# Designing a minibinder against ribosomal protein bL21

The target is bL21, a protein of the large subunit of the bacterial ribosome. The binding site lies mostly on its beta strands, with some adjoining loop residues.

Target sequence: MTESRYAVIEAQGLQYRVAKEEEHILPHMGAEPGQEVTFDRVLLIADGKGVKIGQPLVEGASVKVQVLGTERGPKIQVGVYKRRKKYRRKIGYRDTLTRVKILDIRG

The starting design is a helical minibinder of 90 residues: SVAEAVLRAFAENPGADPRLMAFVLSDFGDDIEREVFRRTARRRARRGVRRLRRRSDRAARAYLRDPGSARATERVWRAAEAMLDFLEAQ

All structures here are computed models, and every verdict on binding is a prediction drawn from them, not a measurement.

At the start, binder helix 1 rests V2, V6, A9 and F10 against a surface formed by target Y6, L44, V51 and I53. In the following loop, binder N13 hydrogen-bonds to target Q55. Helix 2 sets L20 and F23 around target V8, while binder D27, F28 and D31 meet target R17. Mutations always refer to the binder.

## Trial 1

How does A9Y/G15E/D27W compare with the starting design?

Result: It is predicted to be severely damaging. Binder A9, in helix 1, lies against target V51 and I53, loop residue G15 grazes target Q55, and D27, in helix 2, forms a salt bridge with target R17. The variant has no reliable modelled placement. Tyrosine may crowd a close fit, and tryptophan cannot supply the negative charge, but their effects cannot be separated.

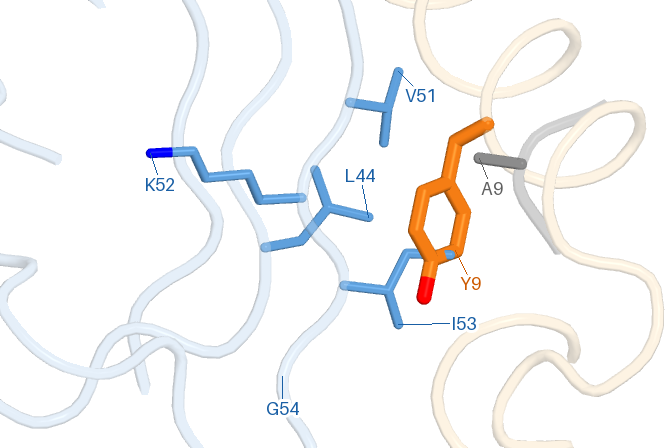
A9Y overlaid on the earlier pose near target L44, V51, K52, I53 and G54, with the old side chain gray, the new one orange and target residues blue. Here and below, any dashes link polar atoms that lie close in one sampled model; the text follows the consensus of the predictions, so the two can differ.

## Trial 2

What does N13F do in the loop after helix 1?

Result: This mutation is expected to hurt badly. Asparagine hydrogen-bonds to target Q55, whereas the phenylalanine variant cannot be positioned with confidence. A plausible reason is that a bulky nonpolar ring cannot stand in for the amide beside a polar partner.

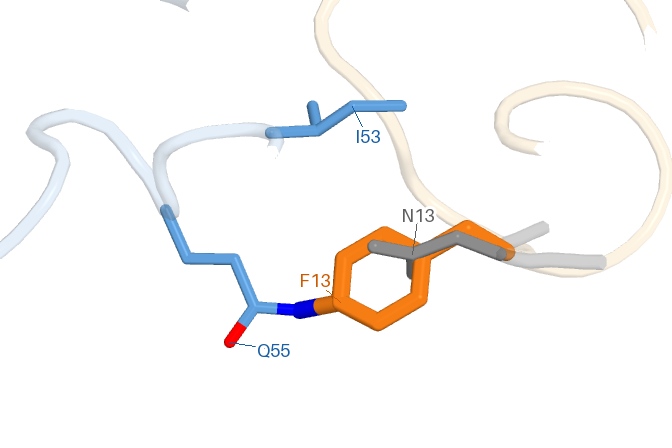
N13F beside target I53 and Q55.

## Trial 3

How does helix 2 respond to R19Y/F23L/F28E?

Result: The variant greatly underperforms in silico. Binder R19 only brushes target Q15, but F23 lies across target V8, Q15, Y16 and R17, and binder F28 also leans on that arginine. The new contacts are uncertain. Leucine may cover the broad patch less well than a flat ring, although the other mutations could contribute.

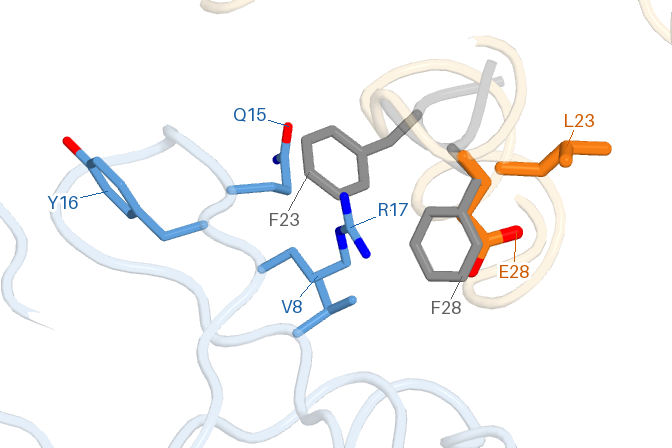
F23L and F28E overlaid on the earlier pose, with target V8, Q15, Y16 and R17.

## Trial 4

What follows from A9V/R19M/F28L/D31T?

Result: The set is predicted to impair binding sharply, and no dependable complex emerges. Valine adds a branch where binder A9 meets target V51 and I53. In helix 2, the light touch of R19 on target Q15 is altered, and target R17 loses both the ring of binder F28 and the charge of its salt-bridge partner, binder D31. Crowding and lost charge pairing are both possible causes.

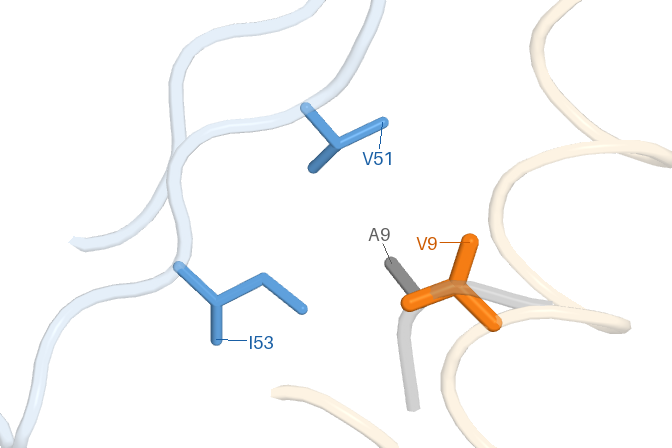
A9V next to target V51 and I53.

## Trial 5

Does N13A/L20A/D31M help or hurt?

Result: It is expected to hurt a great deal. Binder L20, in helix 2, nestles against target V8, L43 and L44, a hydrophobic patch that alanine is probably too short to fill. The other mutations remove the groups that bond to target Q55 and R17. The model no longer settles on a binding mode, and no single loss can take the blame.

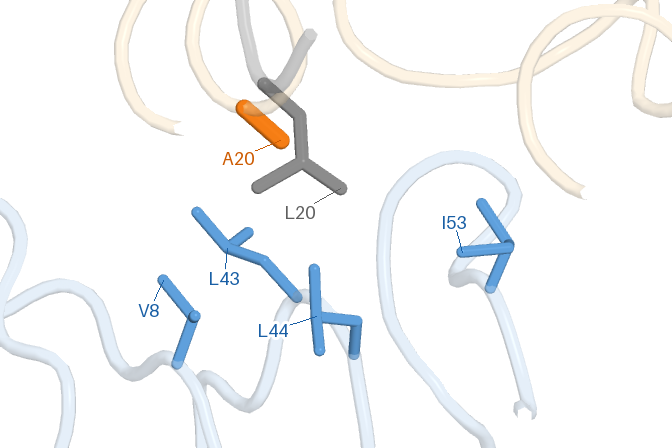
L20A with target V8, L43, L44 and I53.

## Trial 6

What is the effect of D27E alone?

Result: It is predicted to be tolerated, faring about the same as the start. In helix 2, aspartate forms a salt bridge with target R17; glutamate instead lies against that residue and makes a backbone hydrogen bond with it. The longer acid seems to trade one interaction for others of similar worth. The mutation is not carried forward.

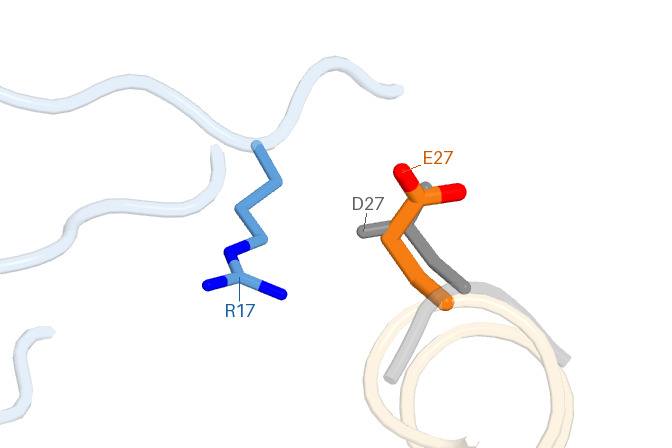
D27E beside target R17.

## Trial 7

How does the design fare with F28R/V49L/M83F?

Result: The combination is predicted to be highly damaging, leaving the binder's placement unresolved. Binder F28 rests on target R17, so an arginine there could bring like charges together. Binder V49 in helix 3 and M83 in helix 4 make no lasting target contact, but enlarging them might disturb the binder's own fold.

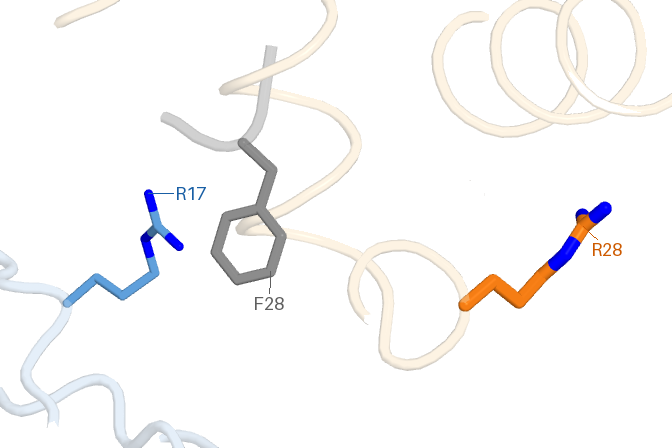
F28R overlaid on the earlier pose, next to target R17.

## Trial 8

What happens with V6T/A9V/A16P/F23D?

Result: This variant underperforms by a wide margin in silico. Binder V6 and A9 both contact target V51, loop residue A16 skims target I53 and Q55, and binder F23 covers target V8, Q15, Y16 and R17. No trustworthy arrangement replaces these contacts. Exchanging the ring for a short acid is a likely cost, though it is not tested alone.

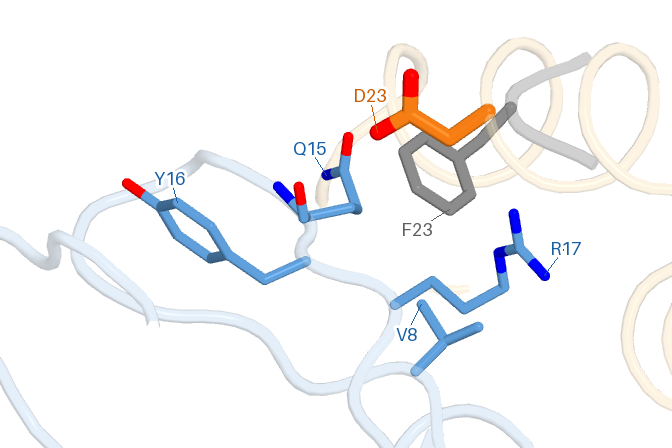
F23D overlaid on the earlier pose, with target V8, Q15, Y16 and R17.

## Trial 9

What does A16K do in the loop before helix 2?

Result: It is predicted to impair binding. Alanine makes only glancing contact with target I53 and Q55, and with lysine the docking becomes uncertain. A long, charged side chain may fit poorly so near the hydrophobic isoleucine.

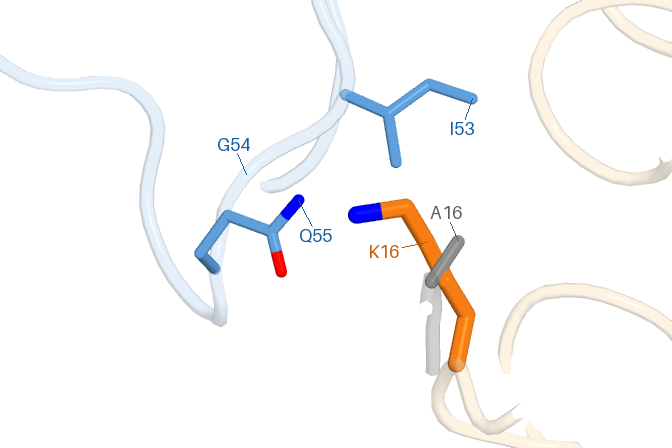
A16K near target I53, G54 and Q55.

## Trial 10

How does the neighbouring mutation G15L fare?

Result: It is predicted to be damaging. Binder G15 scarcely reaches target Q55, and the leucine variant has no clear bound position, so contacts explain little. Glycine can adopt backbone angles that leucine disfavors, and this loop may depend on them.

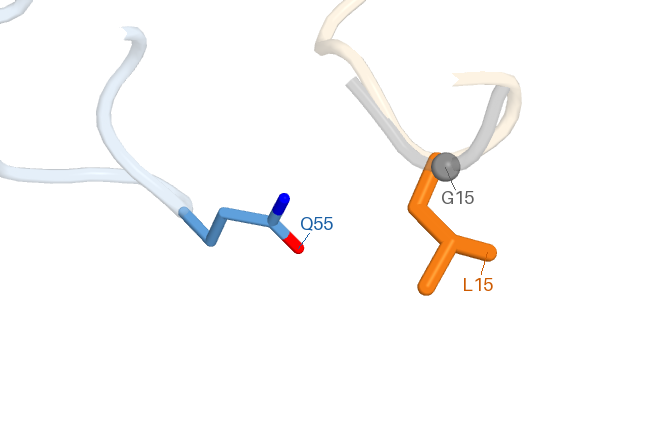
G15L near target Q55.

## Trial 11

What comes of V6W/N13M/D31W?

Result: These mutations are expected to hurt severely, so the start remains the best design so far. Binder V6 contacts target V51, while binder N13 and D31 make polar bonds to target Q55 and R17, respectively. The variant yields no convincing complex. Tryptophan may be too large at position 6, and the other replacements are poorly suited to those polar bonds.

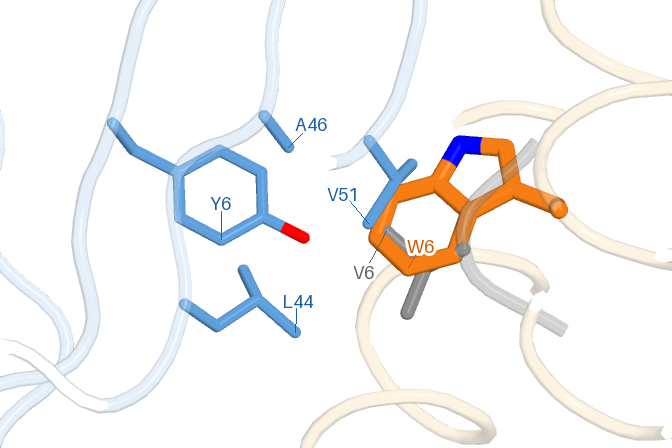
V6W with target Y6, L44, A46 and V51.

## Trial 12

How does helix 1 respond to A9L alone?

Result: The mutation is predicted to impair binding strongly. Alanine's methyl group sits against target V51 and I53, whereas the leucine variant cannot be reliably docked. Since both side chains are nonpolar, size is the likely problem. That reading also fits the tyrosine and valine tried here in combinations.

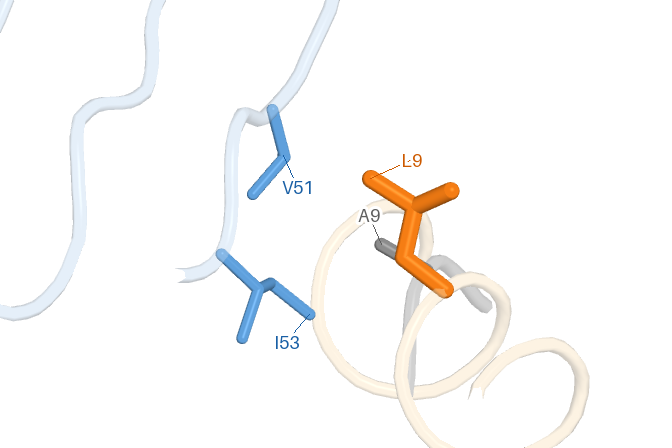
A9L next to target V51 and I53.

## Trial 13

What is the effect of E81R, a charge reversal in helix 4?

Result: It is predicted to be advantageous, and the variant becomes the best design so far. Neither glutamate nor arginine keeps up a contact with the target, so the interface offers no direct explanation. A shift in the binder's own charge balance is one possibility.

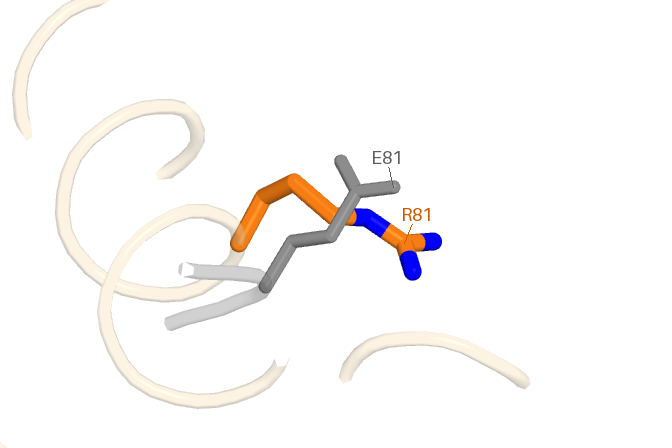
E81R, with no target residue close enough to draw.

## Trial 14

With E81R in place, what does A3E/A11R/D27E do?

Result: The set is predicted to be tolerated, with no clear gain or loss, and is not kept. Binder positions 3 and 11, in helix 1, have no stable target contact before or after. Binder D27 both lies against target R17 and forms a salt bridge with it; binder E27 keeps only the packing. Again, either acid seems acceptable.

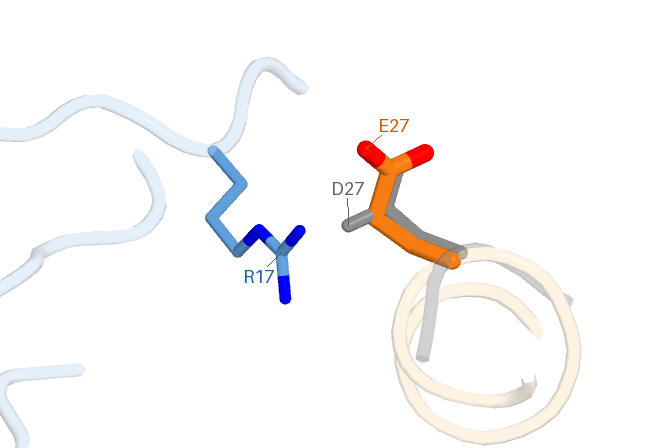
D27E next to target R17.

## Trial 15

How does A3E/D27E/F28Q compare with the best design so far?

Result: It outperforms that design in silico, and all three mutations are carried forward. Binder position 3 still lacks a steady target partner. Binder E27 keeps the salt bridge to target R17, though not the packing. Binder F28 presses on target Y6 and R17, which the new glutamine only grazes.

The previous trial shares A3E/D27E, which points toward F28Q: a neutral polar side chain may suit the edge of this charged site. That trial also contains A11R, however, so the comparison does not isolate the cause.

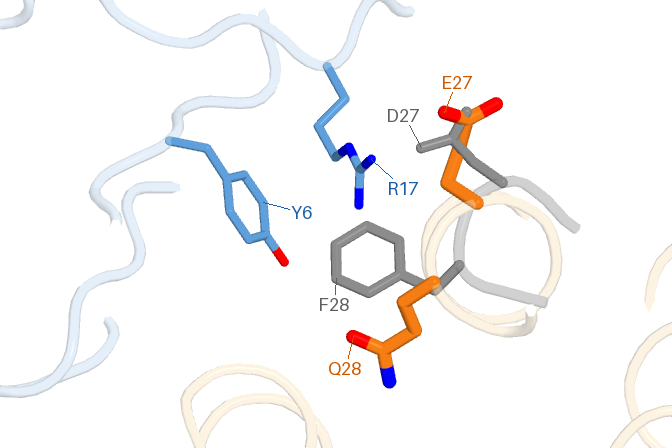
D27E and F28Q with target Y6 and R17.

## Trial 16

What happens on adding A11R/A70P/R78E/E88R?

Result: The set is predicted to improve binding, giving a new best design so far. Position 11 in helix 1 and the other three in helix 4 make no persistent target contact in either form. Elsewhere, binder E27 gains packing against target R17, binder V6 loses its contact with target V51, and binder A9 loses target I53. The interface may shift indirectly, but these contacts do not explain the gain or single out a mutation.

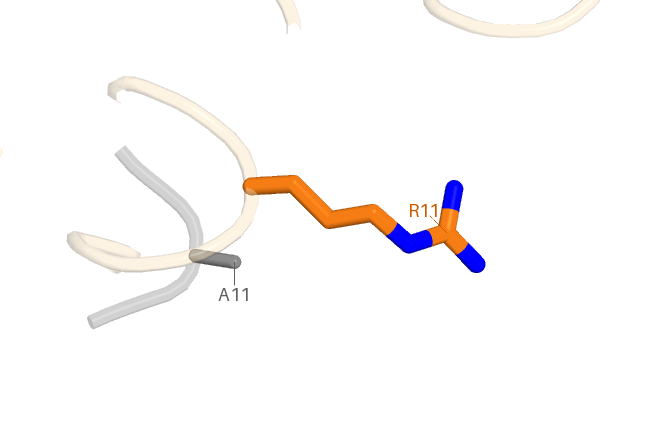
A11R, with no target residue near enough to show.

## Trial 17

How does the design respond to F23E/Q28L/L84I?

Result: The variant heavily underperforms in silico and is dropped. Binder F23 spans target V8, Q15, Y16 and R17, whereas binder Q28 only brushes target Y6 and R17, and L84 in helix 4 has no regular target contact. The new binding mode is unclear. Losing the ring is the likeliest cause, as every variant that replaces it fares badly, though always alongside other mutations.

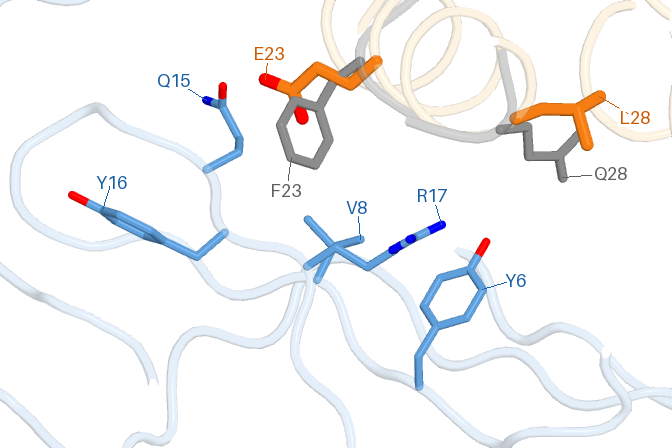
F23E and Q28L overlaid on the earlier pose, with target Y6, V8, Q15, Y16 and R17.

## Trial 18

What does L20E do in helix 2?

Result: It is predicted to be very damaging and is not kept. Leucine sits against target V8, L43 and L44, and the glutamate variant finds no assured fit. Burying a charge among nonpolar side chains is probably costly, and lost hydrophobic packing would also fit the earlier variant containing L20A.

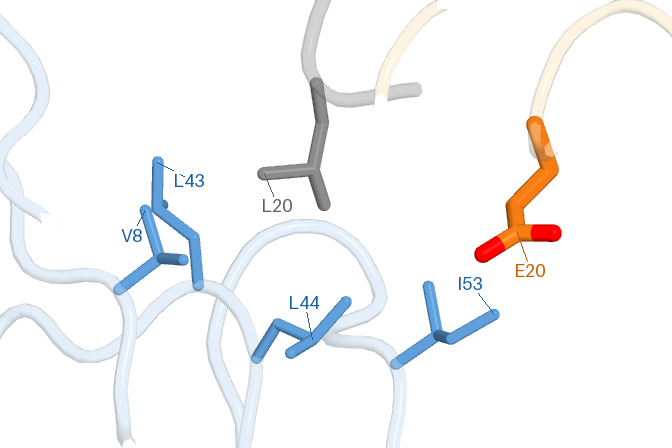
L20E overlaid on the earlier pose, with target V8, L43, L44 and I53.

## The overall best design

The design from trial 16 is the overall best and far outperforms the start in silico, with a confidently modelled interface. It carries A3E/A11R/D27E/F28Q/A70P/R78E/E81R/E88R.

Final sequence: SVEEAVLRAFRENPGADPRLMAFVLSEQGDDIEREVFRRTARRRARRGVRRLRRRSDRAARAYLRDPGSPRATERVWEAARAMLDFLRAQ

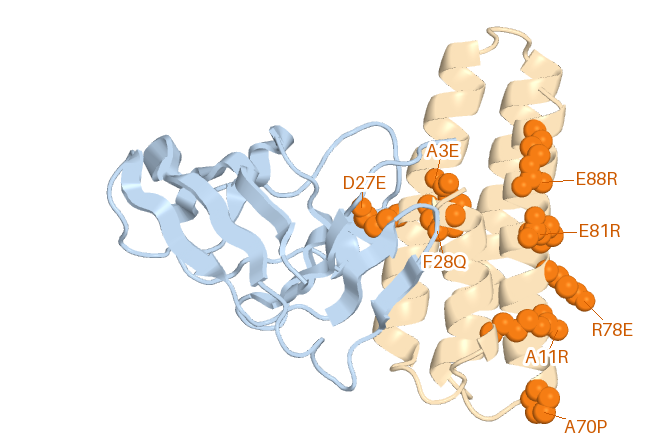
The whole final complex, with the target pale blue, the binder pale orange and side chains that differ from the start as orange spheres.

## What this target wants from a binder

The predictions favor a hydrophobic core of contacts. Binder L20 supplies an aliphatic side chain for target V8, L43 and L44, and binder F23 a ring for target V8, Q15, Y16 and R17. Binder position 9 is best kept small against target V51. Binder F10 covers target L44 and I53, and binder V2 meets target Y6, A46 and D47, although neither is tested by mutation. Binder E3 and L87 also rest on target M1 in the final model.

Around target R17, the predictions favor acids: binder E27 and D31 both form salt bridges with it, and aspartate also serves at position 27. Binder position 28 need not be aromatic, since glutamine appears in the best design.

The models argue against added bulk at binder position 9, an acid at 20 and, less conclusively, loss of the ring at 23. They also favor leaving the binder's loop residues N13, G15 and A16 compact, avoiding large side chains there even where target contact is slight.